The starting design was a 65-residue, three-helix minibinder set against a GGDEF domain-containing protein from Nocardioides, possibly just one domain of it.

Target sequence: MRLDPAPHDTAPSPLYDAVTGLPNRDLFLDRLTMALHGGERTGDATAVVLVRVDSADIALDGPPVADIEPVLQGIAERLLGAVRSFDSVGRLDTRTFAILFQGRMDEEMLRILARRVLFELSPPVQLRLRQYFIMARLGGTTAEPGFDNPEALMERAADALLEAERPESELFVFHDIDNAAVPHPS

Starting binder: MTASEFAKYMRANLKMVGPELYKKTLKQYQNSLKKLAKSDKVKDEKDKEFIKELLEMIEELIKAA

Predicted structure:
Amino acid sequence: MRLDPAPHDTAPSPLYDAVTGLPNRDLFLDRLTMALHGGERTGDATAVVLVRVDSADIALDGPPVADIEPVLQGIAERLLGAVRSFDSVGRLDTRTFAILFQGRMDEEMLRILARRVLFELSPPVQLRLRQYFIMARLGGTTAEPGFDNPEALMERAADALLEAERPESELFVFHDIDNAAVPHPS
Amino acid sequence: MTASEFAKYMRANLKMVGPELYKKTLKQYQNSLKKLAKSDKVKDEKDKEFIKELLEMIEELIKAA
């Protein structure tokens, strides 16, 4: 008996990264948008920290194909362990994770959080027979309550991350979000 | 990546996380590398030489911390 092809009523758009189980970029941005709106009511600042990772075995080679996904899973577990249960962690692309924080979030607090992330990533990821060093660089920014442009916040964090990727840079760079001004679309 | 690039990253990480925790991590890596260097799992002479270079740089990082 031949069956007709299954219809795609709504094509599944995964909200979670299949490798790590973390929110993907779309879900992370949705949560950021909701957090910014919620901050207006609660008085909480909202912060984004982007984390770009690289990994190397003991000979400083990248992981072979079979180890790439387990290493990413190990990184994701470490990032979840570095944040509170209410904080959100997402995977935005192959090597970039994002963390969403709310509360009393200024540059000093983000440096404390970044230091904790770097500390949790410092021990190698242990797979059965191999170890992988994790190297991370972080870029962060905050928005005052009432700020509601998630794209601008993400762009500012990405600019900070780009600076943090310079060889001579600190591993965490903070960029201020222009005194919480909302860019007006032209 | 090169051993020099790795050492630059480890120095920057030392500045961020502090020397006590960083020394512990470097010692763990050093011990793992020493065991690997003595094992028969490392067969290529280039890999043996690279491991020796990395061990020397880790020792310098530990002393500097």
């Amino acid at each position: 008996m031949r069956l007709d092809p299954a219809p795609h009523d709504t094509a599944p758009s995964p909200l979670y990264d299949a490798v790590t189980g973390l929110p993907n970029r779309d879900l992370f941005l949705d949560r950021l948008t909701m957090a910014l709106h919620g901050g207006e009511r609660t008085g909480d600042a909202t912060a984004v920290v982007l984390v770009r990772v690289d990994s190397a075995d003991i000979a400083l080679d990248g992981p072979p194909v079979a180890d790439i996904e387990p290493v990413l899973q190990g990184i994701a577990e470490r990032l979840l362990g570095a944040v509170r249960s209410f904080d959100s962690v997402g995977r935005l692309d192959t090597r970039t994770f994002a963390i969403l924080f709310q509360g009393r979030m200024d540059e000093e607090m983000l440096r404390i959080l970044a230091r904790r992330v770097l500390f949790e990533l410092s021990p190698p990821v242990q797979l059965r027979l191999r170890q992988y060093f994790i190297m991370a660089r972080l870029g962060g920014t905050t928005a005052e309550p009432g700020f509601d442009n998630p794209e601008a916040l993400m762009e500012r964090a990405a600019d900070a991350l780009l600076e943090a990727e310079r060889p001579e840079s600190e591993l965490f760079v903070f960029h201020d979000i222009d005194n919480a001004a909302v860019p007006h679309p032209s | 990546m090169t051993a020099s690039e790795f050492a630059k990253y480890m120095r920057a990480n030392l500045k961020m996380v502090g020397p006590e925790l960083y020394k512990k991590t470097l010692k763990q890596y050093q011990n793992s590398l020493k065991k690997l260097a003595k094992s028969d799992k490392v067969k290529d002479e280039k890999d043996k030489e690279f491991i020796k270079e990395l061990l020397e740089m880790i020792e310098e990082l530990i002393k500097a911390a």

All structures and outcomes here were computed, and none was confirmed by experiment.

The binder's first helix laid Tyr9 against target Met135 and Leu171, and Met16 and Val17 against the target helix carrying Leu118 and Phe119. Its second helix ran from target Phe119 past Phe133 to Ile58, while its N-terminus and third helix met the target loop around Leu60.

## Candidate 1: Thr2Ile/Tyr9Trp

Binder Thr2 grazed target Leu60, while Tyr9 lay against target Met135 and Leu171 and hydrogen-bonded to the Ala136 backbone. With Thr2Ile/Tyr9Trp applied, contact with the target was predicted to weaken, and the pair was dropped. No reliable pose emerged. Tryptophan lacks tyrosine's hydroxyl, a plausible cost, but neither mutation was tested alone.

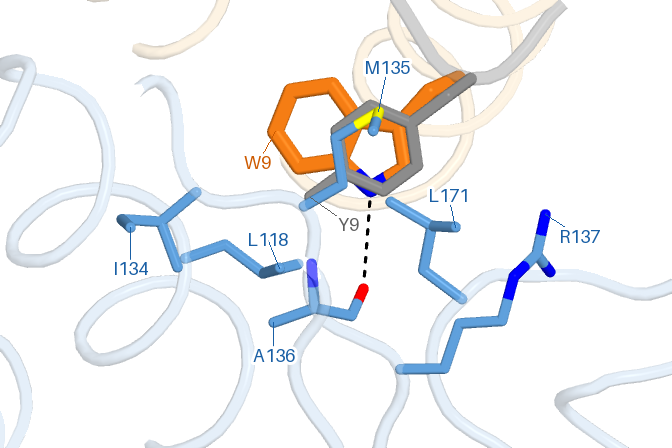
Tyr9Trp, with the old side chain gray, the new one orange, and target residues including Met135, Ala136 and Leu171 blue. Here and below, any dashes link polar atoms that lie close in one sampled model; the description keeps to bonds found in a majority of the models.

## Candidate 2: Val17Glu

Val17, in the binder's first helix, rested on target Leu118 and Phe119. Predicted binding after Val17Glu remained comparable, and valine stayed. Glutamate only brushed target Arg115, but the pose shifted, and new contacts such as binder Met16 with target Phe172 may have compensated.

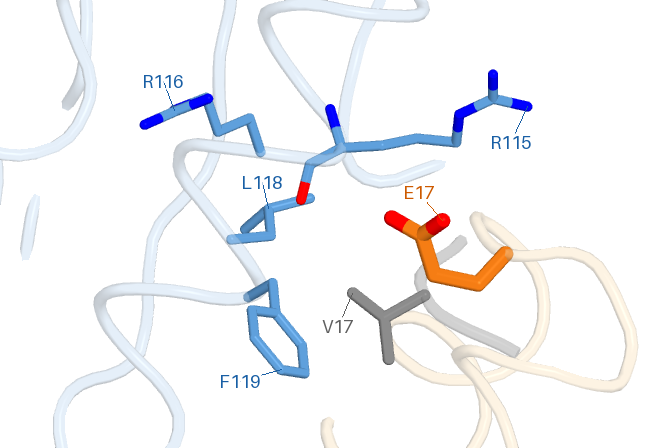
Val17Glu beside target Arg115, Leu118 and Phe119.

## Candidate 3: Met1Pro/Met16Ile

Binder Met1 touched target Leu60 and Met135, sharing a backbone hydrogen bond with the former; Met16 contacted target Ala114, Arg115 and Leu118. For this binder, Met1Pro/Met16Ile was modelled as binding-neutral and was not kept. Proline met target Ile58 and Met135, and isoleucine retained Arg115 and Leu118, perhaps preserving enough packing, though opposing effects could also have cancelled.

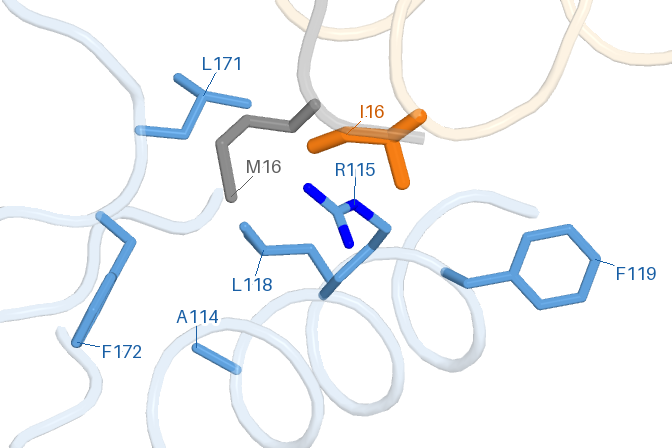
Met16Ile beside target Ala114, Arg115 and Leu118.

## Candidate 4: Met1Pro/Lys41His

This candidate replaced binder Met1, beside target Leu60 and Met135, and Lys41, a binder loop residue with no lasting contact. The Met1Pro/Lys41His variant improved predicted binding and became the best design so far. Proline settled against target Ala56 and Met135, and histidine reached target Ala59, although the binder's third helix lost contacts. A stiffer terminus or the new loop contact could have been responsible.

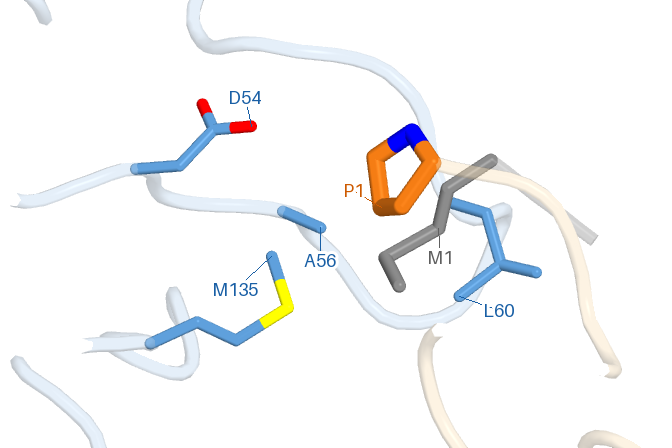
Met1Pro beside target Ala56, Leu60 and Met135.

## Candidate 5: Tyr22Phe

Tyr22, in the binder's second helix, touched and hydrogen-bonded to target Ser122. The Tyr22Phe mutation left predicted affinity about the same and was set aside. Phenylalanine lay against target Phe119 and Ser122, so added packing may have offset the lost bond.

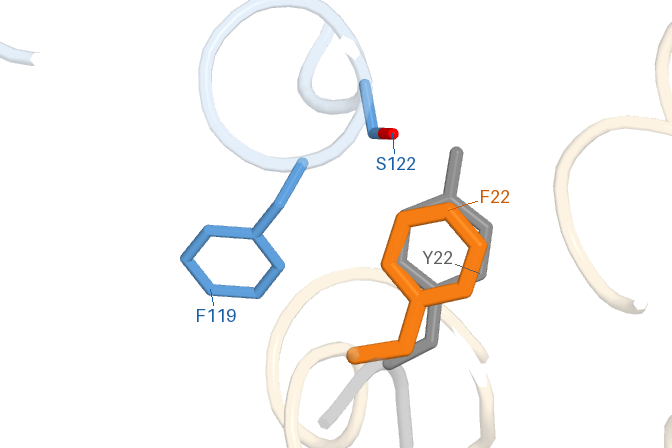
Tyr22Phe beside target Phe119 and Ser122.

## Candidate 6: Val17Ile

Binder Val17 still sat on target Leu118 and Phe119. With Val17Ile applied, contact with the target was expected to persist essentially unchanged, and valine remained. Isoleucine touched the same residues, its extra carbon apparently adding little.

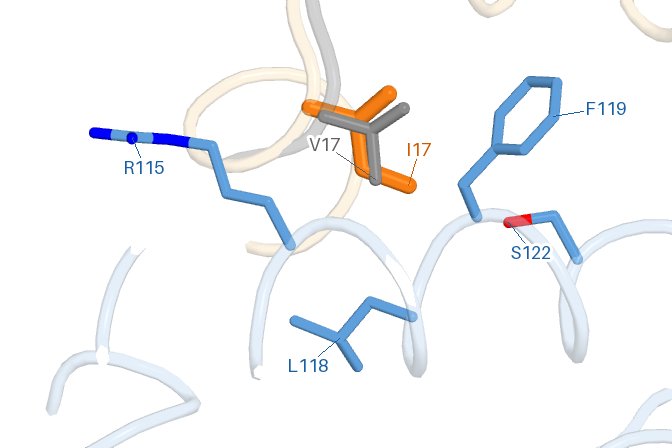
Val17Ile beside target Leu118 and Phe119.

## Candidate 7: Leu21Asn

Leu21, in the binder's second helix, leaned on target Phe119. Predicted binding after Leu21Asn improved greatly, and the mutation was carried forward. Asparagine still touched that ring, now joined by binder Lys24. Binder Phe6 gained target Met135, Met16 traded target Arg115 for Phe172, and packing at target Ser122 loosened. The smaller, polar side chain may have let the whole binder seat differently.

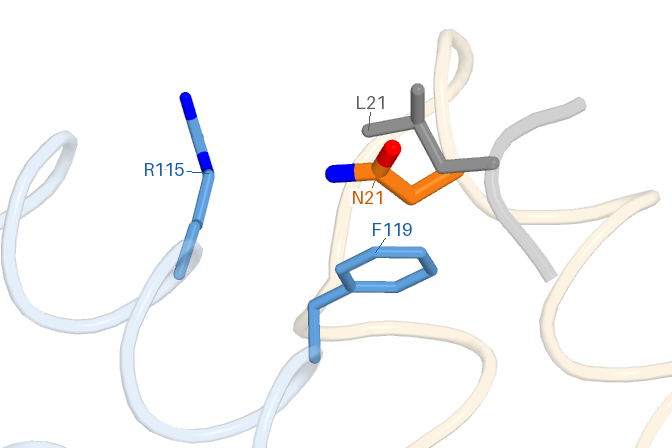
Leu21Asn beside target Arg115 and Phe119.

## Candidate 8: Lys8Arg/Met16Ile

In the binder's first helix, Lys8 had no stable partner, and Met16 lay against target Leu118 and Phe172. For this binder, Lys8Arg/Met16Ile was predicted to hinder binding and was discarded. Arginine formed a salt bridge with target Glu168. Isoleucine touched target Leu118 and Leu171 and bonded through its backbone to Arg115, but missed Phe172, a loss that may have outweighed the gains.

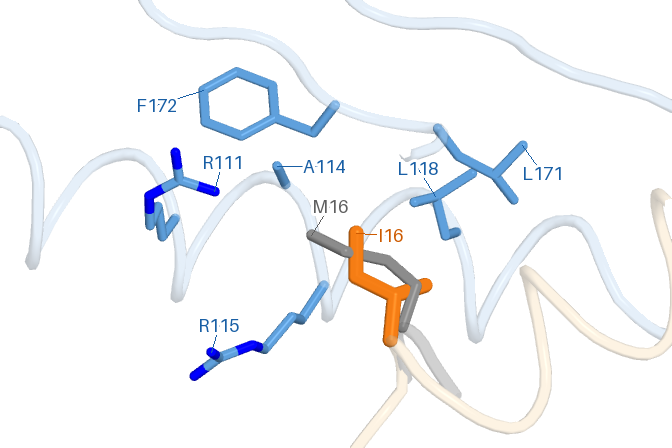
Met16Ile beside target Arg115, Leu118, Leu171 and Phe172.

## Candidate 9: Ala7Ile/Ser32Ala

Binder Ala7 made no consistent contact, while Ser32, in the second helix, sat against target Pro124 and Phe133. Relative to the best design so far, the Ala7Ile/Ser32Ala variant improved computed binding, and both mutations were kept. Isoleucine found no partner either. Alanine preserved the packing and added a backbone hydrogen bond to target Gln131. It favors helices and plausibly suited this nonpolar spot, but its contribution was not isolated.

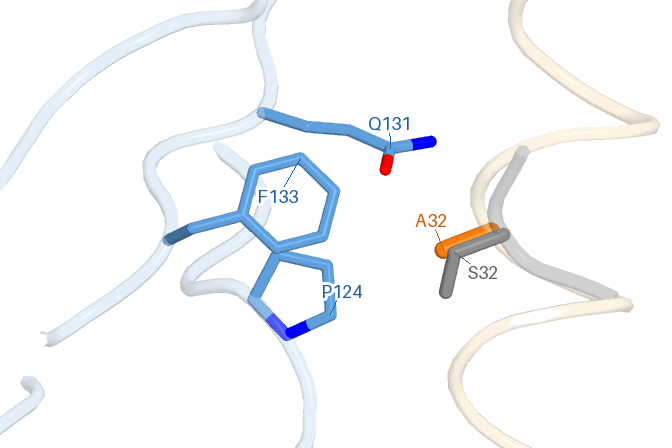
Ser32Ala beside target Pro124, Gln131 and Phe133.

## Candidate 10: His41Ala

By now, His41 in the binder's loop rested on target Leu129. The His41Ala mutation spared predicted affinity, and histidine stayed. Alanine hardly reached that leucine, suggesting that the ring's contact mattered little here.

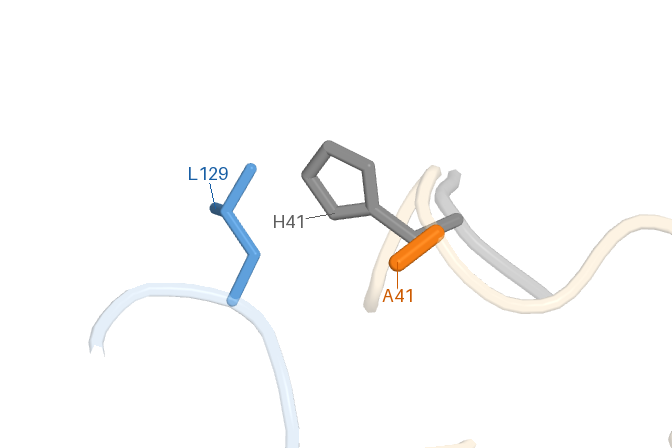
His41Ala beside target Leu129.

## Candidate 11: Leu33Met/Leu54His

Binder Leu33, in the second helix, skimmed target Ile58 and Phe133; Leu54, in the third, skimmed Ile58. With Leu33Met/Leu54His applied, contact with the target was predicted to weaken sharply, so both leucines stayed. Neither replacement held a contact, and binder Lys24, Gln28 and Ala32 lost interactions. The leucines may have supported the helical bundle, where a polar histidine could fit poorly.

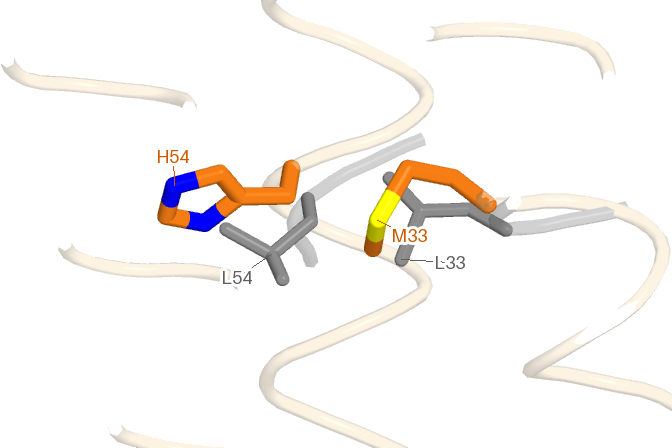
Leu33Met/Leu54His, with the old binder overlaid on the new pose and no target residue near enough to draw.

## Candidate 12: Tyr29Trp/Ala32Leu

In the binder's second helix, Tyr29 lightly touched target Ser122 and Phe133, and Ala32 engaged target Pro124, Gln131 and Phe133. Modelled binding after Tyr29Trp/Ala32Leu deteriorated severely, and the pair was rejected. Tryptophan pressed on target Ser122 and Phe133 and bonded to the serine's backbone, but leucine retained only Pro124. Added bulk at either position may have wedged the helix out of place.

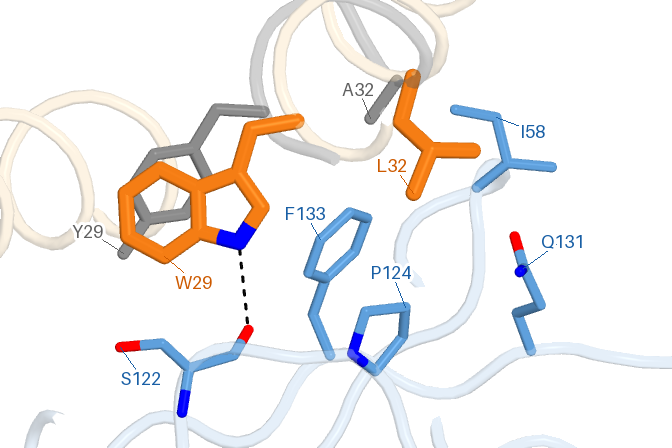
Tyr29Trp/Ala32Leu near target Ser122, Pro124, Gln131 and Phe133, with the old binder overlaid on the new pose.

## Candidate 13: Phe50Lys

Phe50, in the binder's third helix, now nestled against target Ile58 and Leu60. For this binder, Phe50Lys was predicted to hinder binding greatly and was dropped. Lysine held no contact, and interactions with target Gln131 and Leu129 also disappeared. A flexible, charged chain probably could not replace the ring against this hydrophobic loop.

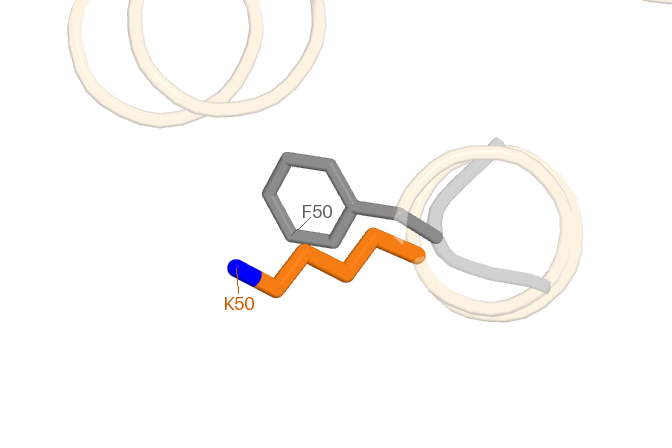
Phe50Lys, with the old binder overlaid on the new pose and no target residue within drawing range.

## Candidate 14: Lys35Gln

Lys35, in the binder's second helix, just reached target Gln126 and Gln131. The Lys35Gln variant did essentially nothing to predicted binding and was not adopted. Glutamine hydrogen-bonded to target Gln131, perhaps merely replacing bonds to water.

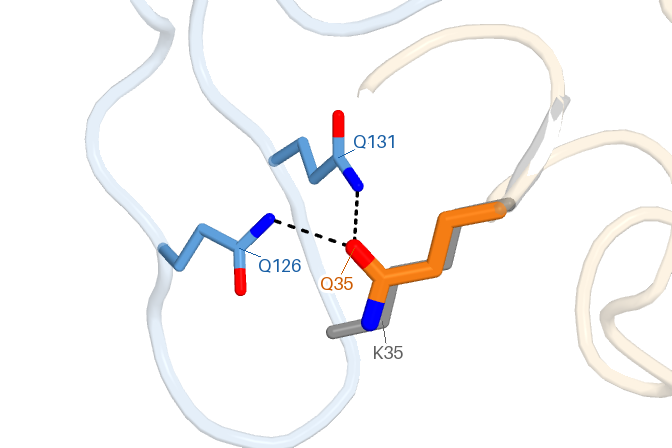
Lys35Gln beside target Gln126 and Gln131.

## Candidate 15: Met16Ile

Binder Met16, spanning target Leu118 and Phe172, was now changed alone. The Met16Ile mutation severely compromised predicted affinity, so methionine stayed. Isoleucine contacted target Arg115, Leu118 and Leu171 but not Phe172, and the second helix's contacts rearranged. Methionine's longer reach probably mattered once Phe172 was engaged, which would fit the neutral result in candidate 3, whose parent lacked that contact.

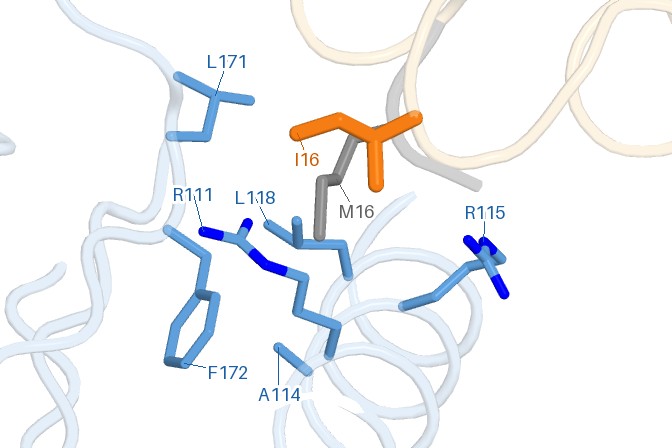
Met16Ile among target Arg115, Leu118, Leu171 and Phe172.

## Candidate 16: Asp47Tyr

Asp47, in the binder's third helix, lay against target Ala59. With Asp47Tyr applied, contact with the target was expected to weaken greatly, and aspartate was retained. Tyrosine reached target Leu60 while binder Phe6 and Phe50 lost it, suggesting that the new ring displaced more useful packing.

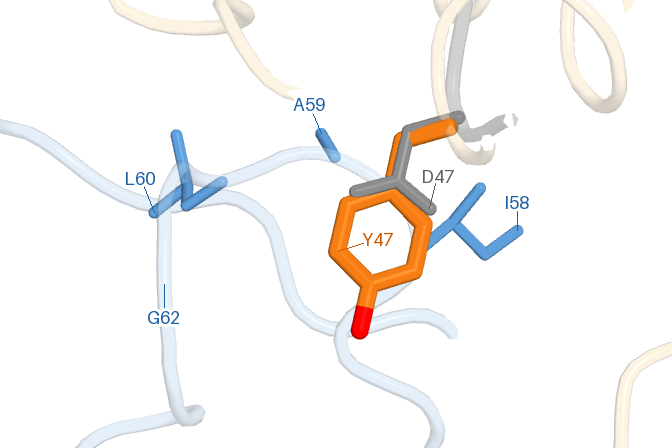
Asp47Tyr beside target Ile58, Ala59 and Leu60.

## The final design

The best design overall was candidate 9, carrying Met1Pro/Ala7Ile/Leu21Asn/Ser32Ala/Lys41His. Its interface was confidently modelled, and its predicted binding was far better than that of the start.

Final binder: PTASEFIKYMRANLKMVGPENYKKTLKQYQNALKKLAKSDHVKDEKDKEFIKELLEMIEELIKAA

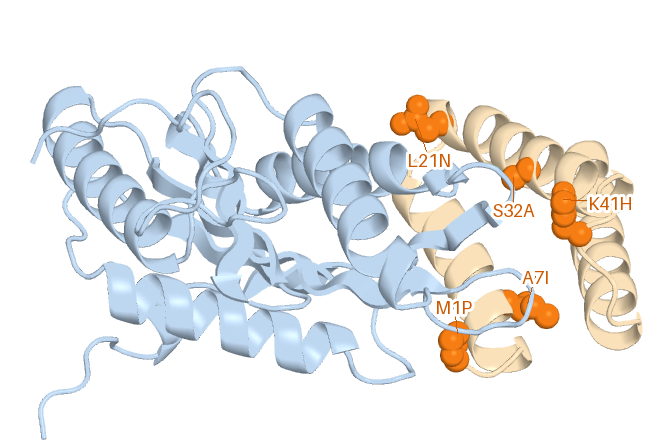
The final complex, with the target pale blue, the binder pale orange, and side chains that differ from the start as orange spheres.

## What this target wants

The predictions favored largely nonpolar packing across three regions. Around target Leu118, Phe119 and Phe172, they preferred a long, unbranched methionine at binder position 16 and asparagine over leucine at 21. Along target Pro124, Phe133 and Met135, the favored design placed a small alanine at 32 and aromatic residues at 6 and 9, with Tyr9 bonded to the target backbone, although none of these was tested alone. At the target's Ile58 to Leu60 loop, they favored hydrophobic phenylalanine at 50 and compact aspartate at 47.

Binder positions 17, 22, 35 and 41 tolerated the single changes tried, and an added hydrogen bond or salt bridge did not guarantee a gain. The predictions argued against isoleucine at 16 once target Phe172 was engaged, lysine at 50, a large ring at 47, the Thr2Ile/Tyr9Trp pair, enlarging 29 and 32 together, and replacing the leucines at 33 and 54 with methionine and histidine.